Q: The starting design is a nanobody, and its target is a TetR family transcriptional regulator C-terminal domain-containing protein from Streptomyces.

Target: GTDVTMLAAEGLSATERLRAHFAAQASRTSTTGVEYGCLLMTMASEGPTVGDEVGDVVRRSLAAWVGVLAPVIEEGQRSGEITSQEPASDLAAFLIDAFEGAGLRGKATRDEDAAMRSLGLALNAIKA

Starting nanobody: QVQLQESGGGLVQAGGSLRLSCAVSGITDDDYLNYWYRQAPGKQRELVAIITSDGGTGYADSAKGRFTISRDNTKNTVYLQMDNLKPEDTAVYYCNADEGADYYWGQGTQVTVSS

Predicted complex (target, then binder):
Amino acid sequence: GTDVTMLAAEGLSATERLRAHFAAQASRTSTTGVEYGCLLMTMASEGPTVGDEVGDVVRRSLAAWVGVLAPVIEEGQRSGEITSQEPASDLAAFLIDAFEGAGLRGKATRDEDAAMRSLGLALNAIKA
Amino acid sequence: QVQLQESGGGLVQAGGSLRLSCAVSGITDDDYLNYWYRQAPGKQRELVAIITSDGGTGYADSAKGRFTISRDNTKNTVYLQMDNLKPEDTAVYYCNADEGADYYWGQGTQVTVSS
């Protein structure tokens, strides 16, 4: 499941908590790292070819991830850290897409920092 | 060129303390985040602690109450004070500097906690 410890961290701003959260989710092995999120996205890409039970697990897992990120994004929007006026749930999905998509690319290209680099770019895009 | 150099690792008995240091060079301002990660043999690397440029901190559950991250911007050095060490804290500890879209890693320092 998703570790949400960093989303509640004391002394960090909303965007810092988001950044720390994804840092904790990043591959923990330098070259072969398969994380829950990476496996989840692999299963999501198989959508039409998997059974309804697997599809339900994927949908619930992604919804849960969005659900824990959205309140933190809303906090950032209220504080002015995040200037985007898009719905927080859409911004959460965008951050997940940037992180996980780049994570898959990084696995293929042996770039262990790809996920966090793309997340950083996505965060910069919604902050200003 | 940005370089990170960890130091302060070693062998310590359970219940003891160590202070790790990470000297950061090649970054000309203090506008970056620092992480400490660790990786035990055969396990995934895990985030231990984060410190922001203005001193905000975050800790993994395994570190809370025992480890303290701090930063001295005048020396461009990040510290991890580790107290009440346990054998399961045995790992290579890596520091990381995060400039947003650029990430930099140190070579790691070994911490071994004996019973």
């Amino acid at each position: 499941g998703t570790d949400v410890t960093m989303l509640a961290a004391e002394g960090l701003s909303a965007t810092e908590r988001l950044r720390a959260h994804f840092a904790a989710q990043a591959s923990r092995t330098s070259t072969t790292g398969v994380e829950y999120g990476c496996l989840l996205m692999t299963m999501a890409s198989e959508g039409p070819t998997v059974g309804d039970e697997v599809g339900d697990v994927v949908r619930r897992s992604l919804a849960a991830w969005v659900g824990v990120l959205a309140p933190v994004i809303e906090e950032g929007q209220r504080s002015g850290e995040i200037t985007s006026q898009e719905p927080a749930s859409d911004l959460a999905a965008f951050l997940i897409d940037a992180f996980e998509g780049a994570g898959l690319r990084g696995k293929a290209t042996r770039d262990e920092d790809a996920a966090m680099r793309s997340l950083g770019l996505a965060l910069n895009a919604i902050k200003a | 060129q940005v370089q990170l150099q960890e130091s302060g690792g070693g062998l310590v008995q359970a219940g003891g303390s160590l202070r790790l240091s990470c000297a950061v060079s090649g970054i000309t301002d203090d506008d970056y985040l620092n992480y400490w990660y660790r990786q035990a043999p055969g396990k995934q690397r895990e985030l231990v602690a984060i410190i922001t440029s203005d001193g905000g901190t975050g800790y993994a559950d395994s570190a809370k109450g025992r480890f303290t991250i701090s930063r001295d911007n005048t020396k461009n050095t990040v510290y991890l004070q580790m107290d009440n060490l346990k054998p399961e804290d045995t790992a290579v500890y890596y520091c990381n500097a995060d400039e947003g879209a650029d990430y930099y890693w140190g070579q790691g320092t070994q911490v071994t906690v004996s019973s």

How does it sit?

A: The structures and binding effects discussed here are all predictions, with no measurements behind them. Numbering runs sequentially along each chain, without an antibody scheme.

The nanobody lies against a mostly helical surface. Its framework Leu47 covers target Met6, Ala23 and Ala24, while CDR1 Tyr35 meets target Ala23 and CDR2 Ile50 meets target Ala20. In CDR3, Asp98 forms a salt bridge with target Arg19, and Tyr103 rests against target Asp113 and Met116. Framework Arg45 pairs with target Glu112, and Trp105 hydrogen-bonds to target Asp113. Each step mutates the incumbent, the best design so far, and is compared with it.

Q: The first step is D54K, in CDR2. What happens?

A: It scores level with the incumbent and is not kept. Binder Asp54 sits near the like charge of target Glu16. Lysine removes that pairing but finds no lasting partner, and binder Arg45 now approaches target Arg28, another like charge.

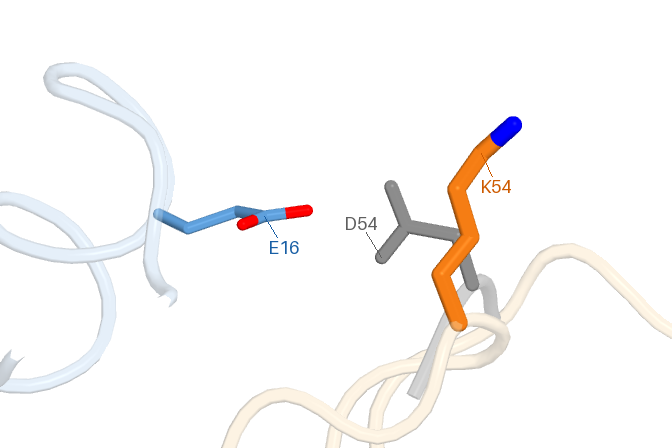
D54K near target Glu16, with the old side chain gray, the new one orange and target residues blue. These views use one predicted model apiece and draw its polar contacts as dashes; the text follows the consensus of the predictions, so the two can differ.

Q: What about G58A, in the same loop?

A: It scores above the incumbent and replaces it. The glycine only grazes target Met6 and Ala9, whereas alanine settles against target Leu12, as binder Thr52 now does too. A little added nonpolar surface seems to suit this spot, although binder Gly100 loses its backbone hydrogen bond to target Arg19.

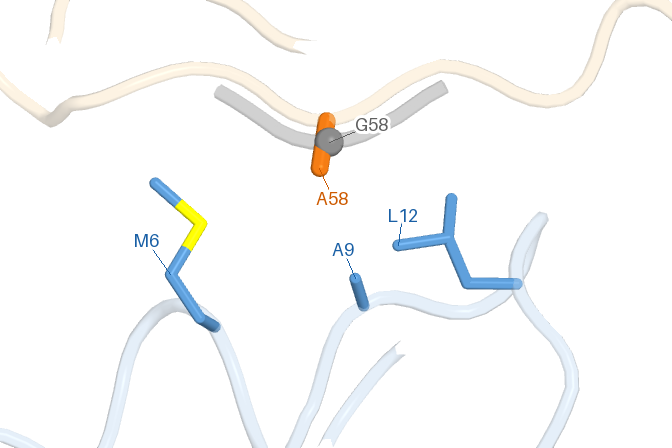
G58A with target Met6, Ala9 and Leu12.

Q: And A58P at that position?

A: That scores far below, so alanine stays. The contact with target Leu12 gives way to a complex that cannot be placed reliably. Proline restricts the backbone and lacks an amide hydrogen, which may disturb this stretch of CDR2.

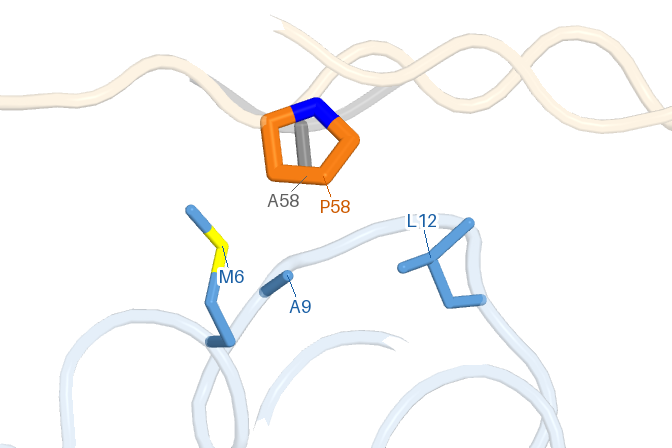
A58P with target Met6, Ala9 and Leu12.

Q: How does T52L/Y103W fare?

A: The pair scores far below the incumbent. Binder Thr52 lies against target Leu12 and Glu16, and Tyr103 against target Asp113 and Met116. With both enlarged, no dependable binding arrangement emerges. Crowding is plausible, but neither mutation can be singled out.

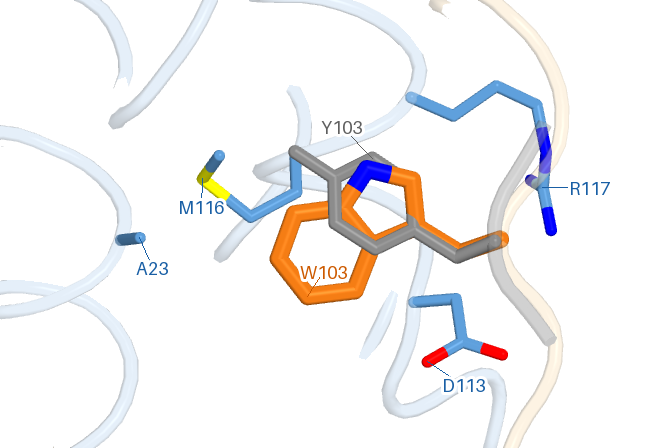
Y103W with target Ala23, Asp113, Met116 and Arg117.

Q: What does D98N do in CDR3?

A: On this incumbent it scores far below and is dropped. The amide is about the size of binder Asp98 but cannot make its salt bridge with target Arg19. The predicted placement is too uncertain, however, to show whether the missing charge is the cause.

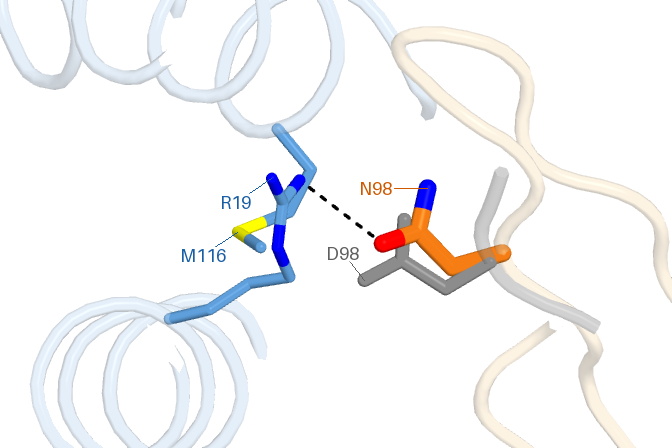
D98N with target Arg19 and Met116.

Q: And Y35M, in CDR1?

A: It scores below the incumbent. The tyrosine ring lies against target Ala23, which methionine only brushes. Binder Asp98 loses its salt bridge to target Arg19, though Asp31 gains one to target Lys127. A broad ring probably covers the small alanine better than a flexible chain does.

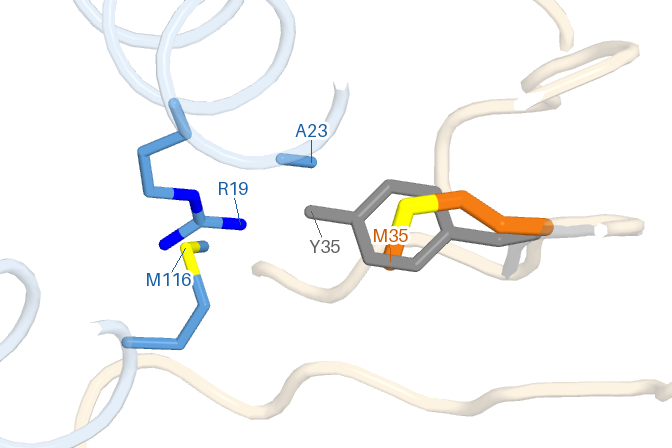
Y35M with target Arg19, Ala23 and Met116.

Q: What comes of L33H/G100R?

A: Together they score far below. Binder Leu33 in CDR1 lightly contacts target Glu16 and Arg19, and Gly100 in CDR3 skims target Arg19, Met116 and Gly120. The mutant has no trustworthy placement. A bulky positive side chain near target Arg19 could be unwelcome, but the histidine may also contribute.

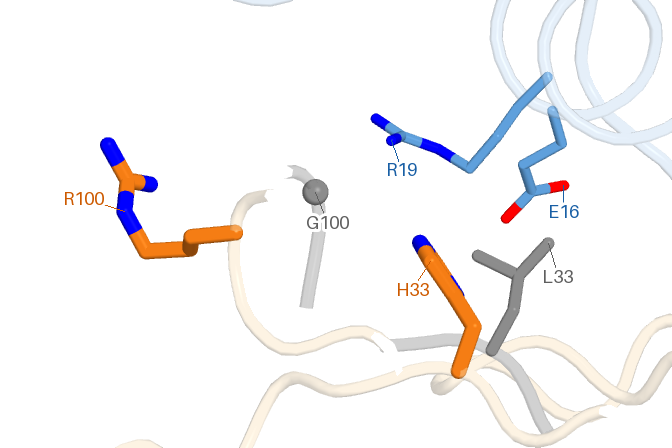
L33H/G100R with target Glu16 and Arg19.

Q: Back in CDR2, what about T57K/Y59T?

A: This scores below the incumbent. Both positions stay at the fringe, with binder 57 near target Leu12 and 59 near target Thr5 and Met6. Binder Asp61 gains a hydrogen bond to target Thr5, but Thr52 leaves target Leu12 and Arg45 loses a backbone hydrogen bond with target Ser27. Those indirect losses may explain the drop.

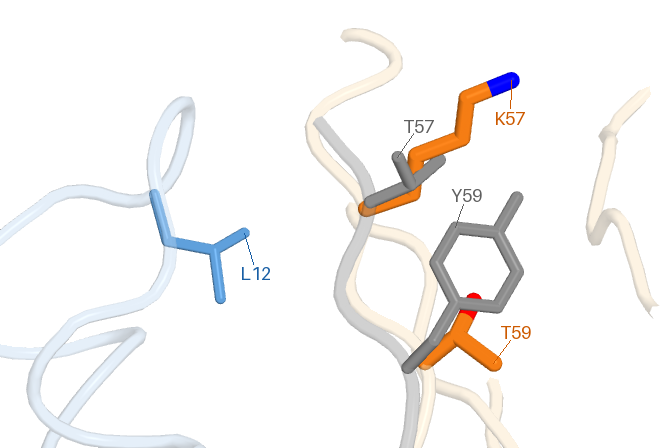
T57K/Y59T with target Leu12.

Q: How does D31N/A101E compare?

A: It scores about even, and the incumbent stands. Binder position 31 has no persistent contact either way. In CDR3, Glu101 keeps the alanine's contact with target Leu121 and adds a hydrogen bond to target Asn124, while Gly100 regains its bond to target Arg19. The extra bonds bring no net predicted benefit.

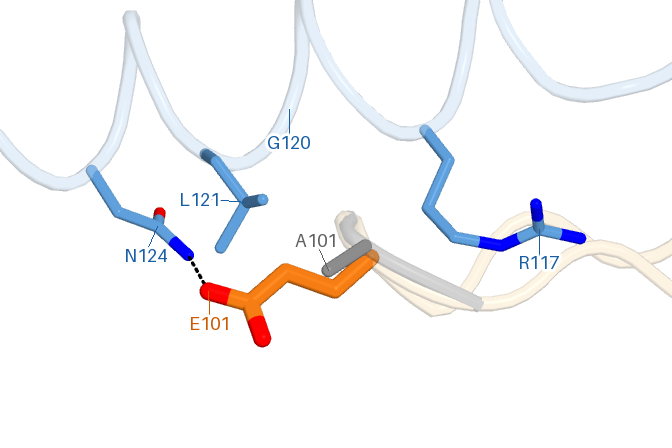
A101E with target Arg117, Gly120, Leu121 and Asn124.

Q: And Y32N/T52S?

A: The pair scores above the incumbent and is carried forward. Binder position 32 stays clear of the target, and Ser52 touches target Leu12 and Glu16 more lightly than threonine. Binder Leu33 now rests against target Glu16, Ile50 against target Met6, and Gln44 against target Thr29, while Arg45 loses its links to target Ser27 and Glu112. Smaller side chains may let the loops settle differently, but the credit cannot be divided.

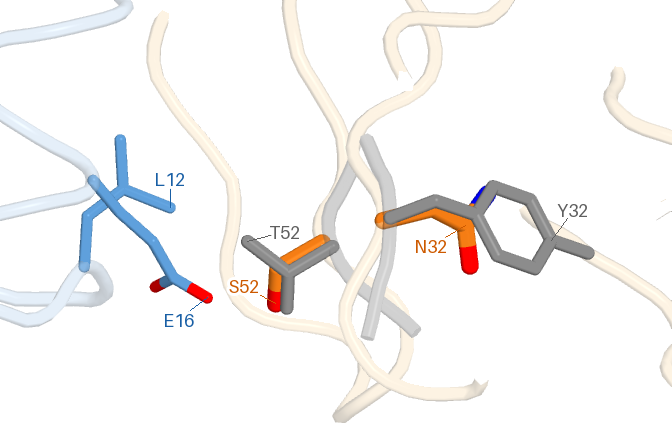
Y32N/T52S with target Leu12 and Glu16.

Q: What happens with Y35Q/A101E?

A: It scores below the new incumbent. Binder Glu101 again reaches target Asn124, and Arg45 recovers its salt bridge, but Gln35 hardly meets target Ala23 and Ile50 leaves target Met6. The lost ring is the likelier cause, since methionine there also scores lower and A101E appears in a neutral pair.

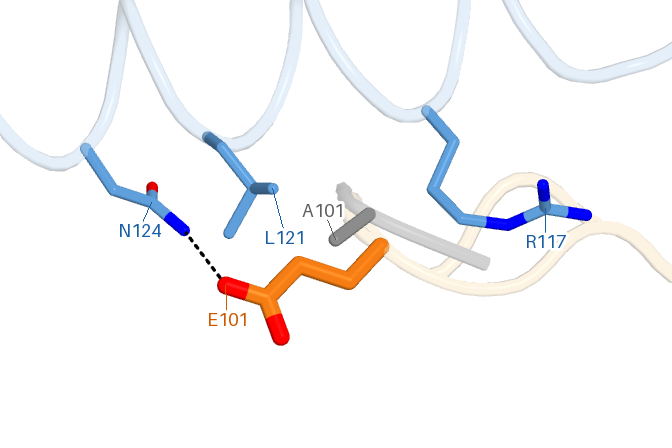
A101E with target Arg117, Leu121 and Asn124.

Q: What about Y103E, in CDR3?

A: That scores below the incumbent. Binder Tyr103 leans on target Met116, whereas glutamate gives up that contact and puts a negative charge beside target Asp113. Binder Trp105 also loses its hydrogen bond to that aspartate. Both lost packing and repulsion probably count.

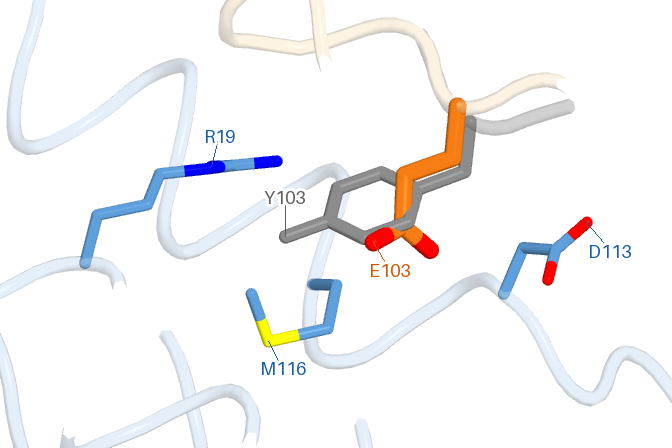
Y103E with target Arg19, Asp113 and Met116.

Q: And L33I, in CDR1?

A: Isoleucine scores below leucine. Both lie against target Glu16 and Arg19, and binder Arg45 even regains its salt bridge to target Glu112. The contacts do not explain the drop.

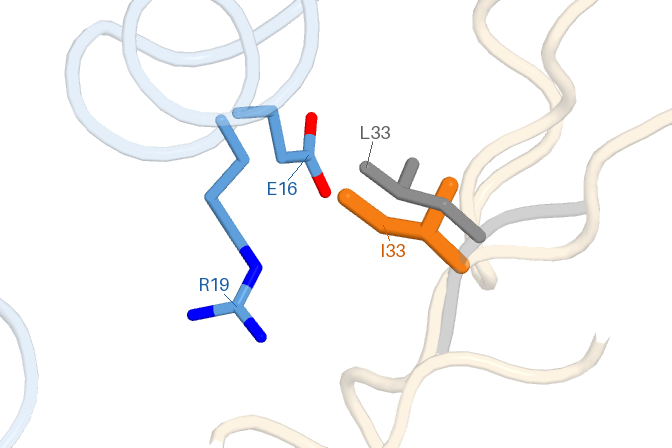
L33I with target Glu16 and Arg19.

Q: How does Y103S do?

A: It scores below the incumbent. Serine loses the tyrosine's contact with target Met116 and only skims target Asp113, although binder Ala101 gains contact with target Gly120. Since an uncharged replacement also does worse, the ring's packing itself appears to matter.

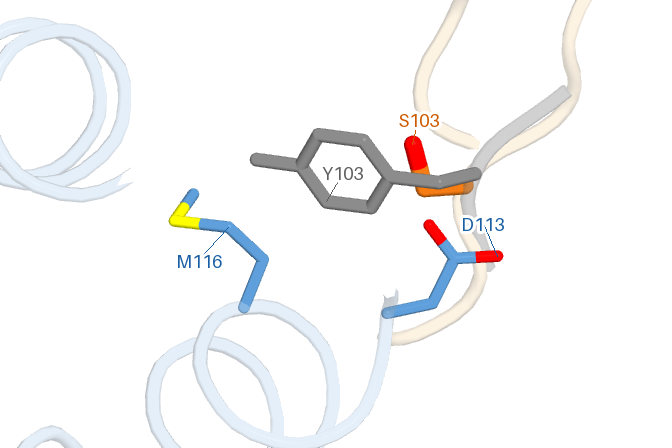
Y103S with target Asp113 and Met116.

Q: What does A58Y do in CDR2?

A: Tyrosine scores far below alanine. It lies against target Met6 instead of Leu12, the nanobody shifts, and binder Gln44 loses target Thr29. The site seems to have room for a methyl group but not for a ring.

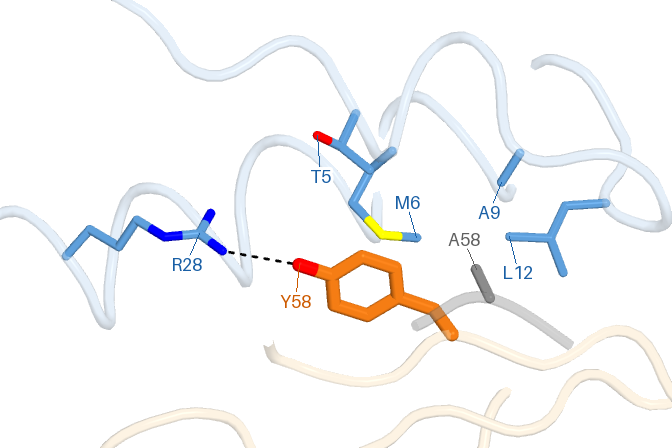
A58Y with target Thr5, Met6, Ala9, Leu12 and Arg28.

Q: And D98N, applied to the present incumbent?

A: This time it scores above, and it is kept. Binder Asn98 rests against target Arg19 without a salt bridge. Binder Arg45 pairs with target Glu112 again and Ala101 meets target Gly120, while Gln44 and Ile50 lose target Thr29 and Met6. The only sequence difference from the earlier attempt is Y32N/T52S, so the effect appears to depend on that background, for reasons the contacts leave unclear.

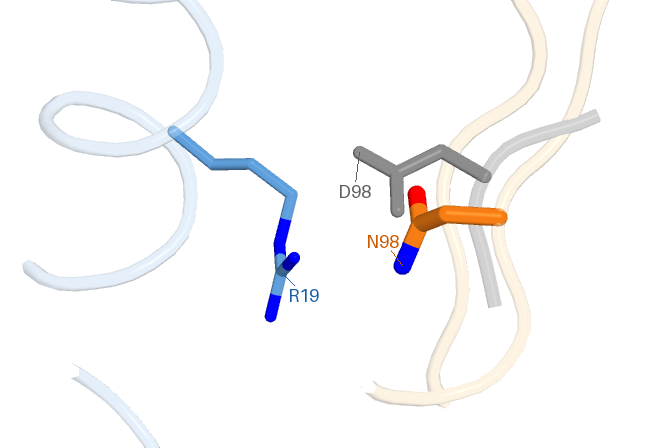
D98N with target Arg19.

Q: What about S53R, in CDR2?

A: It scores much the same and is not adopted. Neither serine nor arginine holds a contact with the target, so the added charge probably has nothing to act on.

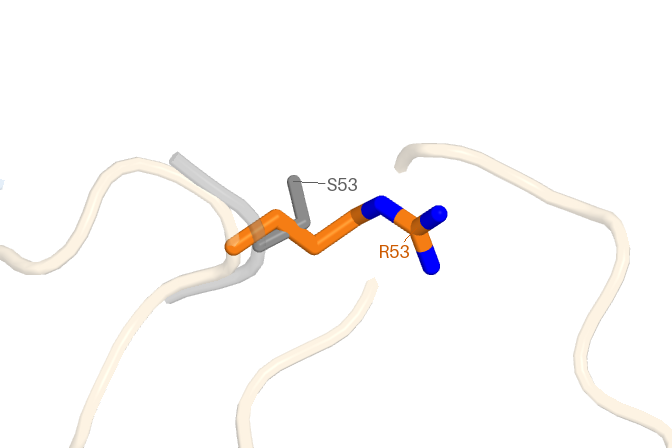
S53R, with no target residue close enough to be drawn.

Q: Which design is best overall?

A: The one carrying Y32N/T52S/G58A/D98N, which scores far above the start and has a confidently predicted interface.

Its sequence: QVQLQESGGGLVQAGGSLRLSCAVSGITDDDNLNYWYRQAPGKQRELVAIISSDGGTAYADSAKGRFTISRDNTKNTVYLQMDNLKPEDTAVYYCNANEGADYYWGQGTQVTVSS

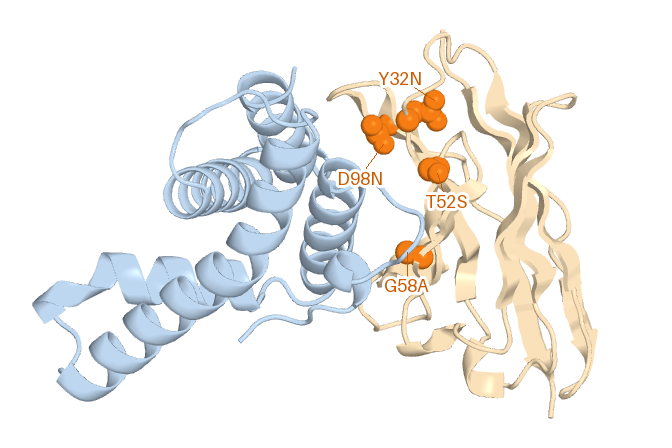
The final complex, with the target pale blue, the binder pale orange and side chains that differ from the start as orange spheres.

Q: So what does this target want from a binder?

A: The predictions favor nonpolar cover over its helical face, with binder Tyr35 on target Ala23, Leu47 on target Met6, Ala23 and Ala24, and Ile50 on target Ala20. Binder Tyr103 lies on target Met116, and Ala101 on target Gly120 and Leu121. Target Arg19 gathers binder Leu33, Asn98, the Gly100 backbone and a hydrogen bond from Tyr103. Framework Arg45 and Trp105 supply polar links to target Glu112 and Asp113, though the framework is never varied.

Among the binder residues tried, the predictions prefer tyrosine at 35 and 103, leucine at 33 and alanine at 58. They favor Ser52 and Asn32 as a pair, and Asn98 only alongside them. They disfavor proline or a large ring at 58, a negative charge beside target Asp113, and the bulkier pairs T52L/Y103W and L33H/G100R. Positive charges at binder 53 or 54, which find no partner, bring no predicted gain.